Nanobody design against a DUF4242 domain-containing protein

The target is a DUF4242 domain-containing protein from an Actinomycetes bacterium, and the sequence used here may be just one domain of it.

Target sequence: MRRYLAIHPVAYDKEELGQLAKLQLPAGVTWRYTWCALGDGKTFCEWEAPNRQTVEDILRESGTPCEGIYEVEHYDVKSGDLD

The binder is a nanobody (VHH) of 114 residues, numbered sequentially along the chain and not by an antibody scheme.

Starting design: DVQLQESGGGLVQAGGSLRLSCAASGSIDSFVVLGWWRQAPGKEREFVARILSGGSTLLADSVKGRFTISIDSAENTLALQMNRLKPEDTAVYYCFALNSLSYWGQGTQVTVSS

Here is the predicted structure of the unmutated complex.
Amino acid sequence: MRRYLAIHPVAYDKEELGQLAKLQLPAGVTWRYTWCALGDGKTFCEWEAPNRQTVEDILRESGTPCEGIYEVEHYDVKSGDLD
Amino acid sequence: DVQLQESGGGLVQAGGSLRLSCAASGSIDSFVVLGWWRQAPGKEREFVARILSGGSTLLADSVKGRFTISIDSAENTLALQMNRLKPEDTAVYYCFALNSLSYWGQGTQVTVSS
């Protein structure tokens, strides 16, 4: 399982995210967290997926503009561990 | 099992308008995303517009200010109002709907003559 961060030039508010969250995703795909930079018109979405292409396909089919998708690891500063 | 059927395509002169409609066999309000894509000969299918179930819209840069997407819940239809049409808008236009699966219509031809 790999973790991806997708960057979007669109600011989604809580209501819009709640609507999109109703999508049923393929097996092995999880939309985990989203950071909303409403003031800057950007959204950052964390995914777990088998590969980058799976995330790309979901975003394309939903008509979601995307500036980039990066494979990432989450470093917890307090613990000093990757999690 | 969900069927989408487009209508409203045709031949129009540049600068003109067309309104596309998409009828669904099931309740259109049950979909999370509804939208329009188009495909010109020899090109890949490209995004035009989408509307979320709560009414939020997004349009491709190439059609902003000219096209408007809307839902008519009473008629159970998705619409695309296309104004100030250009020859570059010539394509087959496809209705799509998304919840757990994506559903596509058969397409309607829009031809814009110069």
């Amino acid at each position: 399982m790999r973790r991806y961060l997708a960057i979007h030039p669109v600011a989604y508010d809580k209501e819009e995210l709640g609507q999109l969250a109703k999508l049923q995703l393929p097996a092995g795909v999880t939309w985990r967290y989203t950071w909303c930079a409403l003031g800057d018109g950007k959204t950052f979405c964390e995914w777990e997926a088998p590969n980058r292409q799976t995330v790309e396909d979901i975003l394309r089919e939903s008509g979601t503009p995307c500036e980039g998708i990066y494979e990432v690891e989450h470093y917890d500063v307090k613990s000093g561990d990757l999690d | 099992d969900v069927q989408l059927q487009e209508s409203g395509g045709g031949l129009v002169q540049a600068g003109g308008s067309l309104r596309l409609s998409c009828a669904a066999s099931g309740s259109i309000d049950s979909f999370v995303v509804l939208g329009w894509w188009r495909q010109a000969p020899g090109k890949e299918r490209e995004f035009v517009a989408r509307i979320l179930s709560g009414g939020s819209t997004l349009l491709a840069d190439s059609v902003k200010g000219r096209f408007t997407i809307s839902i008519d819940s009473a008629e159970n239809t998705l619409a695309l109002q296309m104004n100030r049409l250009k020859p570059e808008d010539t394509a087959v236009y496809y209705c799509f709907a998304l919840n757990s699966l994506s559903y596509w219509g058969q397409g309607t031809q829009v031809t814009v003559s110069s």

The site centers on two helical stretches of the target. One carries E16, Q19, L20 and K22, with Y12, L23 and Q24 on either side. The other carries R60, E61 and S62 and leads into a loop containing G63 and P65. In the starting design, the binder's CDR1 and CDR2 lie mainly against the first stretch, framework residues W37 and F47 meet target R60 and G63, and CDR3 reaches both stretches.

All structures and outcomes here are computed, and no statement about binding has been checked by experiment. Each round mutates the template, the best design so far, and is compared with it.

Round 1. L52T+S53P+L98A changes CDR2 and CDR3 together. Binder L52 rests on target E16 and L20, S53 only grazes target Q19, and L98 lies against target L23 and S62. The variant is expected to be a weaker binder, and the starting design remains the template. No reliable pose emerges. Shrinking both leucines probably removes useful nonpolar surface, and proline may distort CDR2, but these effects cannot be separated.

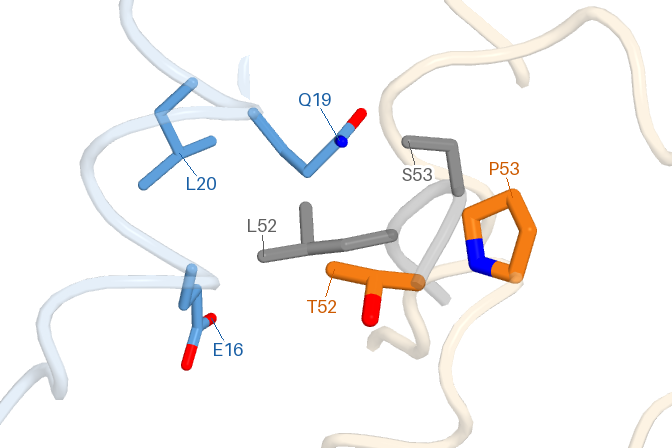
L52T and S53P near target E16, Q19 and L20, with old side chains in gray, new ones in orange and target residues in blue. These views use one predicted model apiece and draw its polar contacts as dashes; the description keeps to bonds found in a majority of the models.

Round 2. L98Y+S100R alters CDR3, where L98 contacts target L23 and S62 and S100 contacts target Q24. The modelled interface improves, and this variant becomes the template. Y98 keeps the leucine's partners and also reaches target E61, while R100 stays on Q24. Nearby, binder N99 gains a hydrogen bond to the Q24 backbone and binder S102 gains one to E61, although L52 loses touch with target E16. The larger ring may help seat CDR3 between the two stretches, but neither mutation can be credited alone.

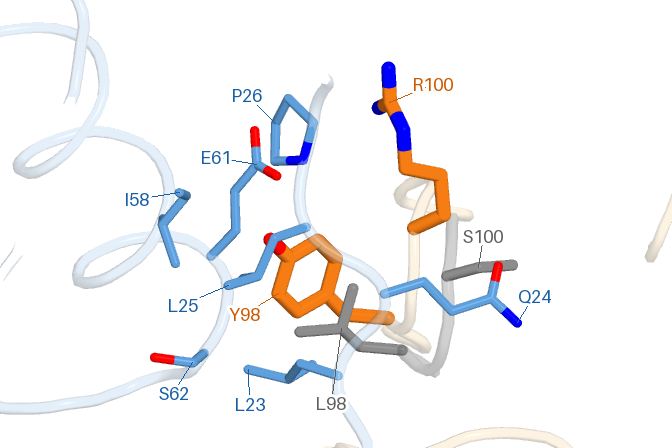
L98Y and S100R with target L23, Q24, E61 and S62.

Round 3. V33L lengthens a CDR1 side chain that sits against target S62. The mutation is computed to be unfavorable and is dropped. L33 still touches S62, but binder S102 loses its hydrogen bond to target E61, and the bond from binder N99 to target Q24 becomes a backbone-to-backbone one. Leucine's shape may nudge the neighboring CDR3 out of place.

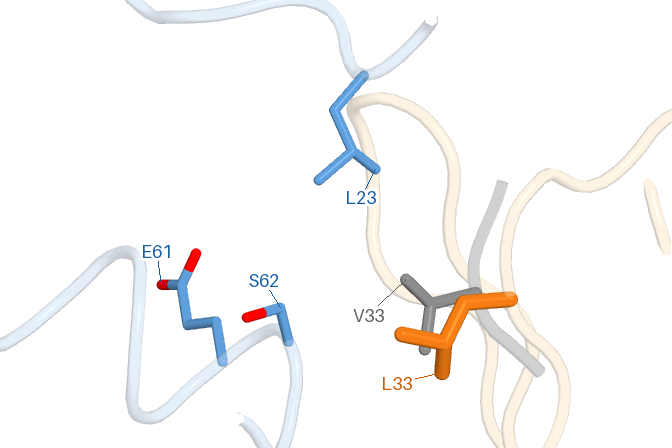
V33L with target L23, E61 and S62.

Round 4. V33I puts isoleucine at the same CDR1 position, in place of the valine that contacts target S62. The result scores level with the template, so V33 stays. I33 reaches target L20 and L23 as well as S62, with no net benefit. Isoleucine branches at the beta carbon as valine does, which may explain why it is tolerated better than leucine.

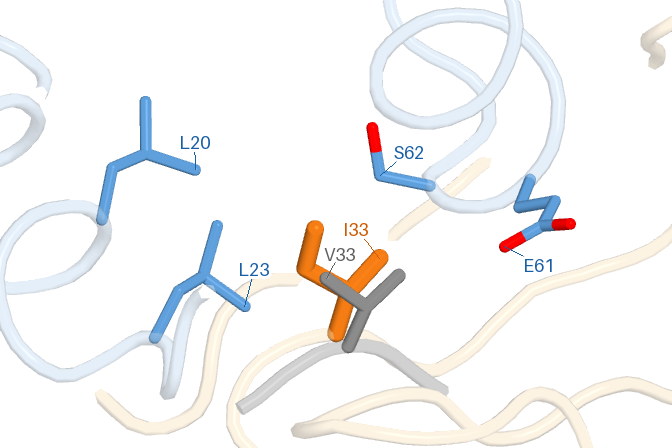
V33I with target L20, L23, E61 and S62.

Round 5. Y98H replaces the CDR3 tyrosine that lies across target L23, E61 and S62. Predicted binding is essentially unchanged, and Y98 is kept. The smaller, more polar ring of H98 holds on to E61 and S62 but no longer reaches L23. This suggests that the contact with L23 is dispensable as long as a ring covers the other partners.

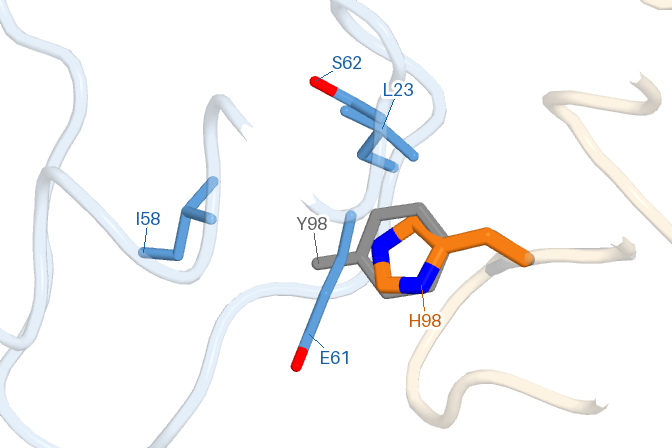
Y98H with target L23, E61 and S62.

Round 6. S56H enlarges a CDR2 serine that touches target E16 and hydrogen-bonds to it. The mutation is computed to be neutral and is not carried forward. H56 spreads over target E15, E16 and Q19 and now hydrogen-bonds to Q19. Binder R50 gains a salt bridge with E16, and binder L52 returns to that glutamate. These extra contacts bring no advantage, perhaps because they come at the price of displacing water from polar groups.

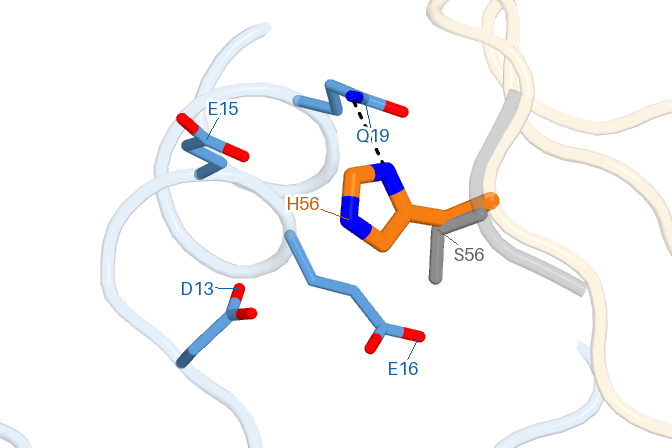
S56H with target E15, E16 and Q19.

Round 7. R100K exchanges one positive side chain for another in CDR3, where the arginine leans on target Q24. The variant scores about the same as the template, which is retained. K100 still leans on Q24 and adds a backbone-to-backbone hydrogen bond with it, while the backbone of binder G55 bonds to target Q19. Arginine's guanidinium group seems to offer nothing here that lysine cannot match.

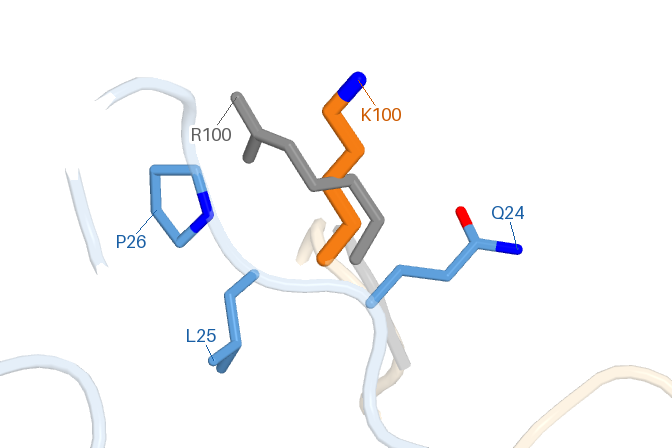
R100K with target Q24, L25 and P26.

Round 8. S56G+Y98Q removes the CDR2 hydroxyl that bonds to target E16, along with the CDR3 ring that covers target L23, E61 and S62. The pair is expected to make a weaker binder and is set aside. The model cannot place this variant with confidence. Both positions tolerated histidine, so the absence of any side chain at 56 or of a ring at 98 could be responsible.

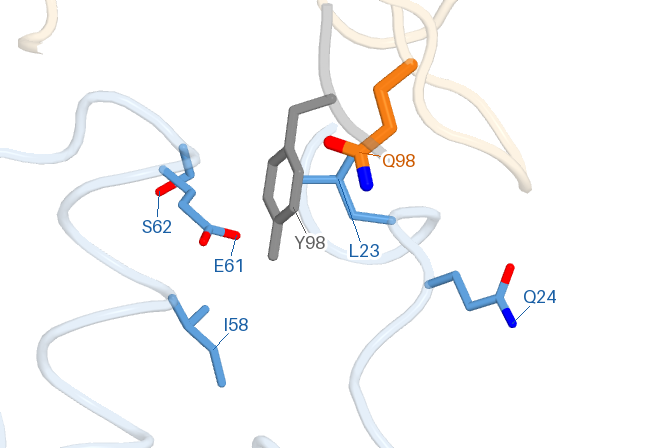
Y98Q with target L23, Q24, E61 and S62.

Round 9. V32K+G54N+R100S touches every CDR. Binder V32 sits on target K22 and L23, the G54 backbone hydrogen-bonds to target Q19, and R100 contacts target Q24. The variant scores far below the template and is discarded. With no dependable pose to inspect, the cause is uncertain. Lysine at 32 would bring a positive charge next to target K22, and asparagine may not suit the turn at 54. Serine at 100 is a less obvious suspect, since the starting design had it.

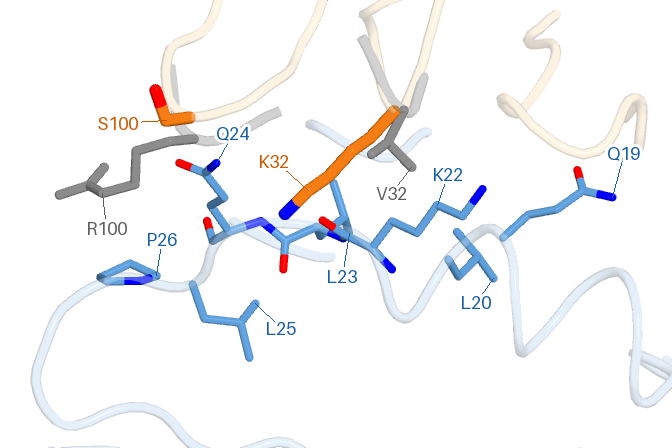
V32K and R100S, overlaid on the template's pose, with target K22, L23 and Q24.

Round 10. R100M puts an uncharged side chain in place of the CDR3 arginine on target Q24. This design is expected to be a stronger binder and takes over as the template. M100 rests on Q24 and forms a backbone-to-backbone hydrogen bond with it. Lysine did the same without any gain, so the contacts alone do not explain the result. A long, nonpolar side chain may simply suit the surface beside target L25 and P26 better than a charged one.

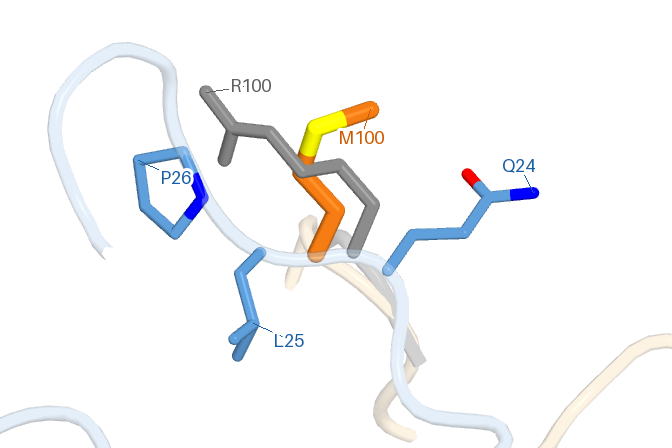
R100M with target Q24, L25 and P26.

Round 11. L58P introduces proline at the end of CDR2, where the leucine lies on target P65. The modelled interface deteriorates sharply, and the template keeps L58. No convincing pose is found. Proline is shorter, lacks a backbone NH and restricts the chain, so with these neighboring residues it may give up the P65 contact without finding a replacement.

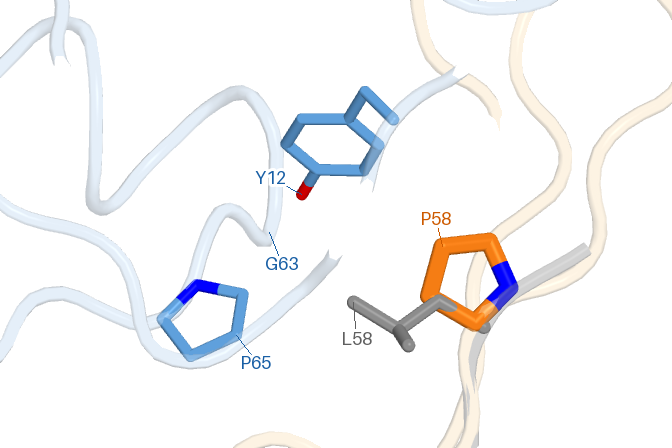
L58P, overlaid on the template's pose, with target Y12, G63 and P65.

Round 12. R50E+L52F+Y98N changes CDR2 and CDR3. In the current template, R50 hydrogen-bonds to the backbone of target S62, L52 contacts target Q19 and L20, and Y98 covers target L23, E61 and S62. The combination is computed to be highly unfavorable and is not adopted. The pose shifts: E50 bonds to target Y12, F52 spans Y12, E16, Q19 and L20, and N98 is left with only S62, bonding to its backbone. Binder W37 gains target G63 and F47 moves from G63 to P65, while V32 trades target K22 for Q19 and V33 leaves S62. A new negative charge facing an acidic site and the loss of the ring at 98 are both plausible costs.

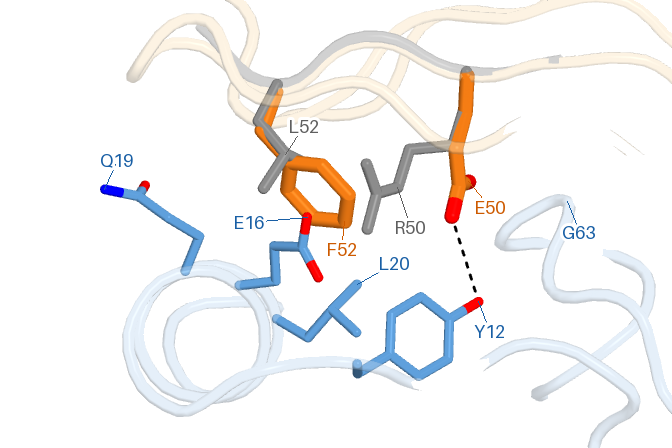
L52F and R50E, with the old binder overlaid on the new pose, near target Y12, E16, Q19, L20 and G63.

Round 13. R50Q+S53I+L58P reworks CDR2. R50 bonds to the target S62 backbone, S53 has no consistent partner, and L58 lies on target P65. The variant is expected to be a much stronger binder, and all three mutations enter the template. The nanobody settles in a shifted pose, with Q50 hydrogen-bonded to target Y12, I53 against Q19, and P58 on Y12 and E16. In the framework, W37 gains target G63 and P65, and F47 leaves G63 for V10. CDR1 gives up its contacts with target K22 and S62. Proline at 58 was very costly alone, so its fit probably depends on the accompanying mutations and the new pose, in which framework aromatics take over P65.

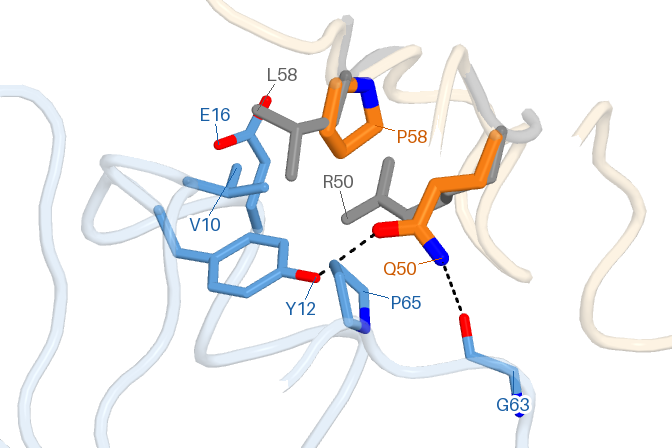
R50Q and L58P, with the old binder overlaid on the new pose, near target V10, Y12, E16, G63 and P65.

Round 14. L52I+Y98F+S102G reshapes a leucine and removes two hydroxyls. Binder L52 contacts target E16, Q19 and L20, Y98 contacts target E61 and S62, and S102 holds E61 through both backbone and side-chain hydrogen bonds. The modelled interface deteriorates greatly, so the template stands. I52 adds target Y12 and F98 adds L23, but G102 hardly meets E61. Binder G54 and S56 lose their hydrogen bonds to target Q19, although the S56 backbone now bonds to E16 and P58 reaches V10. The extra packing apparently cannot make up for weakened polar anchors on both helices.

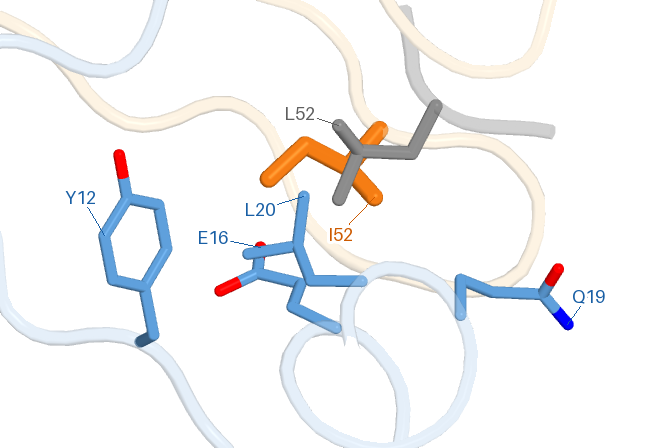
L52I with target Y12, E16, Q19 and L20.

Round 15. I53L+S56R+F96P alters CDR2 and the base of CDR3. I53 rests on target Q19, S56 touches E16 and hydrogen-bonds to Q19, and F96 lies over target S62 and G63. This variant scores far below the template and goes no further. It has no trustworthy pose. Proline at 96 removes an aromatic contact and could disrupt the strand leading into CDR3, while arginine may be too long for position 56, but no single cause can be assigned.

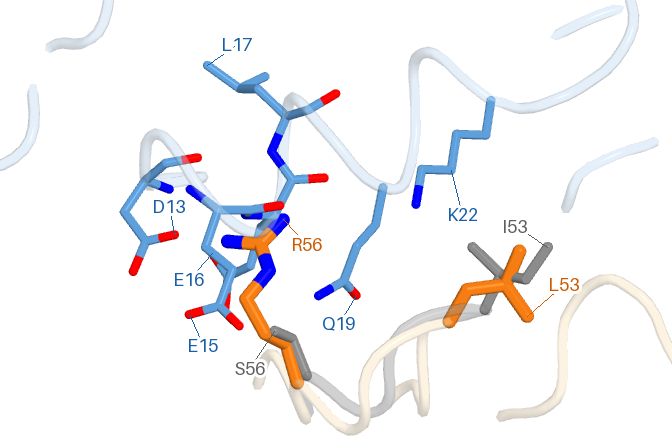
S56R and I53L, overlaid on the template's pose, with target E15, E16, Q19 and K22.

Round 16. L52I+G55T places two beta-branched residues in CDR2. L52 contacts target E16, Q19 and L20, whereas G55 only brushes Q19. The pair is computed to be unfavorable and is left out. I52 again adds target Y12, and T55 meets E15 and E16. Binder P58 gains target V10 and Y98 gains L23, but the G54 and S56 backbones no longer bond to Q19, and S56 swaps its packing on E16 for a hydrogen bond. Round 14 shares both L52I and the loss of bonds to Q19, hinting that isoleucine moves the loop.

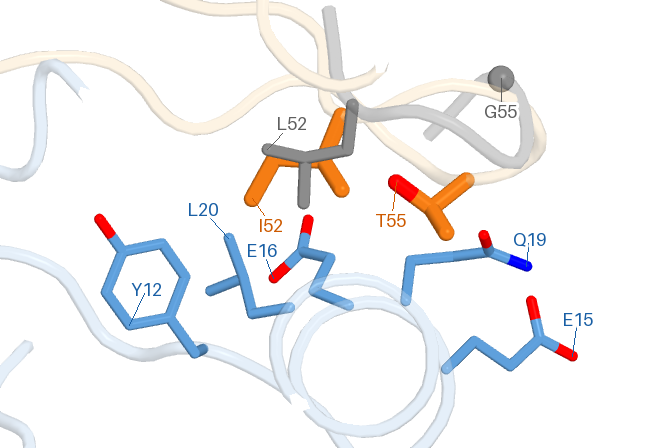
L52I and G55T with target Y12, E15, E16, Q19 and L20.

Round 17. F96W enlarges the CDR3 ring that lies over target S62 and G63. The mutant is expected to be a much weaker binder, and F96 stays. W96 has the same partners, so the contacts do not account for the drop. One possibility is that the indole is too bulky for a close approach to the target backbone at G63.

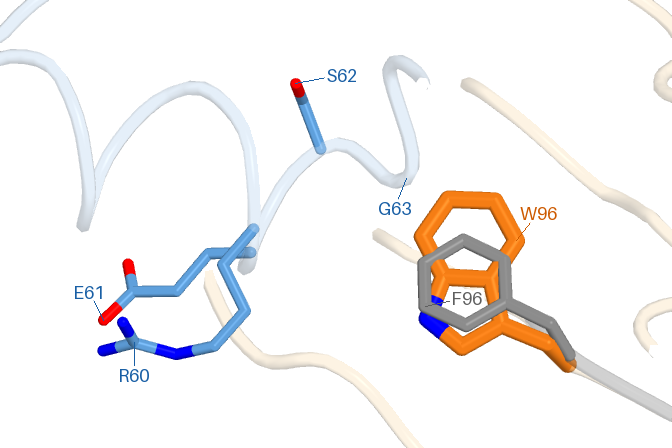
F96W with target R60, E61, S62 and G63.

Round 18. S102G, this time alone, removes the CDR3 side chain at a position that touches target E61 and bonds to it through both hydroxyl and backbone. The variant scores below the template, so the serine is kept. G102 makes only marginal contact with E61, which supports a real contribution from this polar anchor. The drop is smaller than in round 14, suggesting that the other mutations there added to the cost.

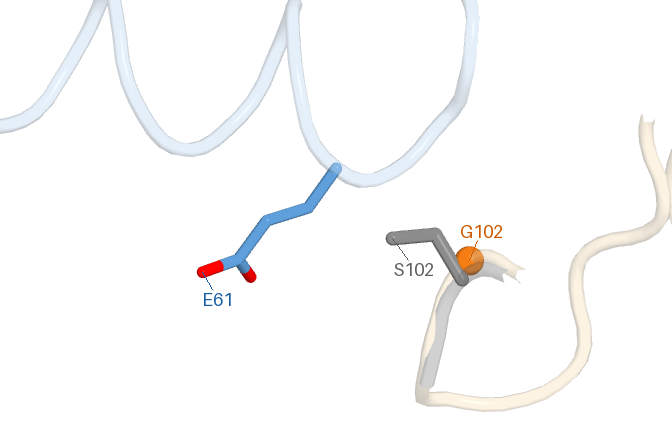
S102G with target E61.

Round 19. L52F puts an aromatic ring in place of the CDR2 leucine on target E16, Q19 and L20. The modelled interface deteriorates, and the template is unchanged. F52 adds target Y12, binder P58 reaches V10, Y98 reaches L23, and S56 bonds to E16. However, binder V32 leaves target L23, and the G54 and S56 backbones lose their bonds to Q19. The pattern resembles that of the isoleucine variants, so leucine probably has the shape that keeps CDR2 aligned with Q19.

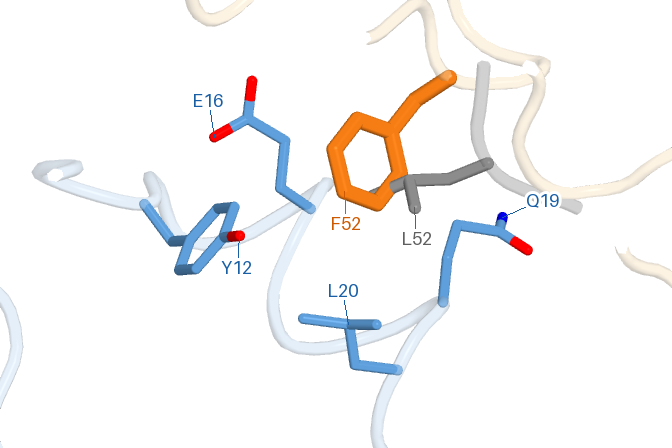
L52F with target Y12, E16, Q19 and L20.

The best design overall is the template from round 13. It carries R50Q+S53I+L58P+L98Y+S100M relative to the starting design, has a confidently modelled interface, and is expected to be a much stronger binder than the start.

Final design: DVQLQESGGGLVQAGGSLRLSCAASGSIDSFVVLGWWRQAPGKEREFVAQILIGGSTPLADSVKGRFTISIDSAENTLALQMNRLKPEDTAVYYCFAYNMLSYWGQGTQVTVSS

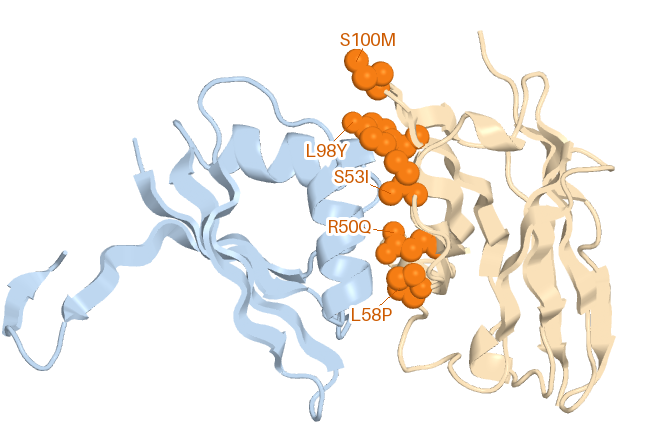
The whole final complex, with the target in pale blue, the binder in pale orange and the side chains that differ from the start as orange spheres.

For this target, the predictions favor a polar anchor on each helix. Target Q19 takes hydrogen bonds from binder G54 and S56, with L52 and I53 packed alongside, and target E61 is held by binder S102. They also favor neutral Q50 bonded to target Y12 and P58 against Y12 and E16, introduced together with I53.

Around these anchors, the favored side chains are nonpolar or aromatic. Binder W37 and F47 cover target G63, T64, P65 and V10, while V32 and V33 meet target L23. Position 96 suits phenylalanine over target S62 and G63, and position 98 suits a ring over E61 and S62, either tyrosine or, in the earlier pose, histidine. At 100, methionine is preferred to a positive residue in the earlier pose, although it has no steady contact in the final one.

The predictions argue against leucine at 33, phenylalanine and probably isoleucine at 52, tryptophan at 96, glycine at 102, and proline at 58 without its accompanying mutations. More generally, they disfavor extra packing that comes at the expense of the hydrogen bonds to target Q19 or E61.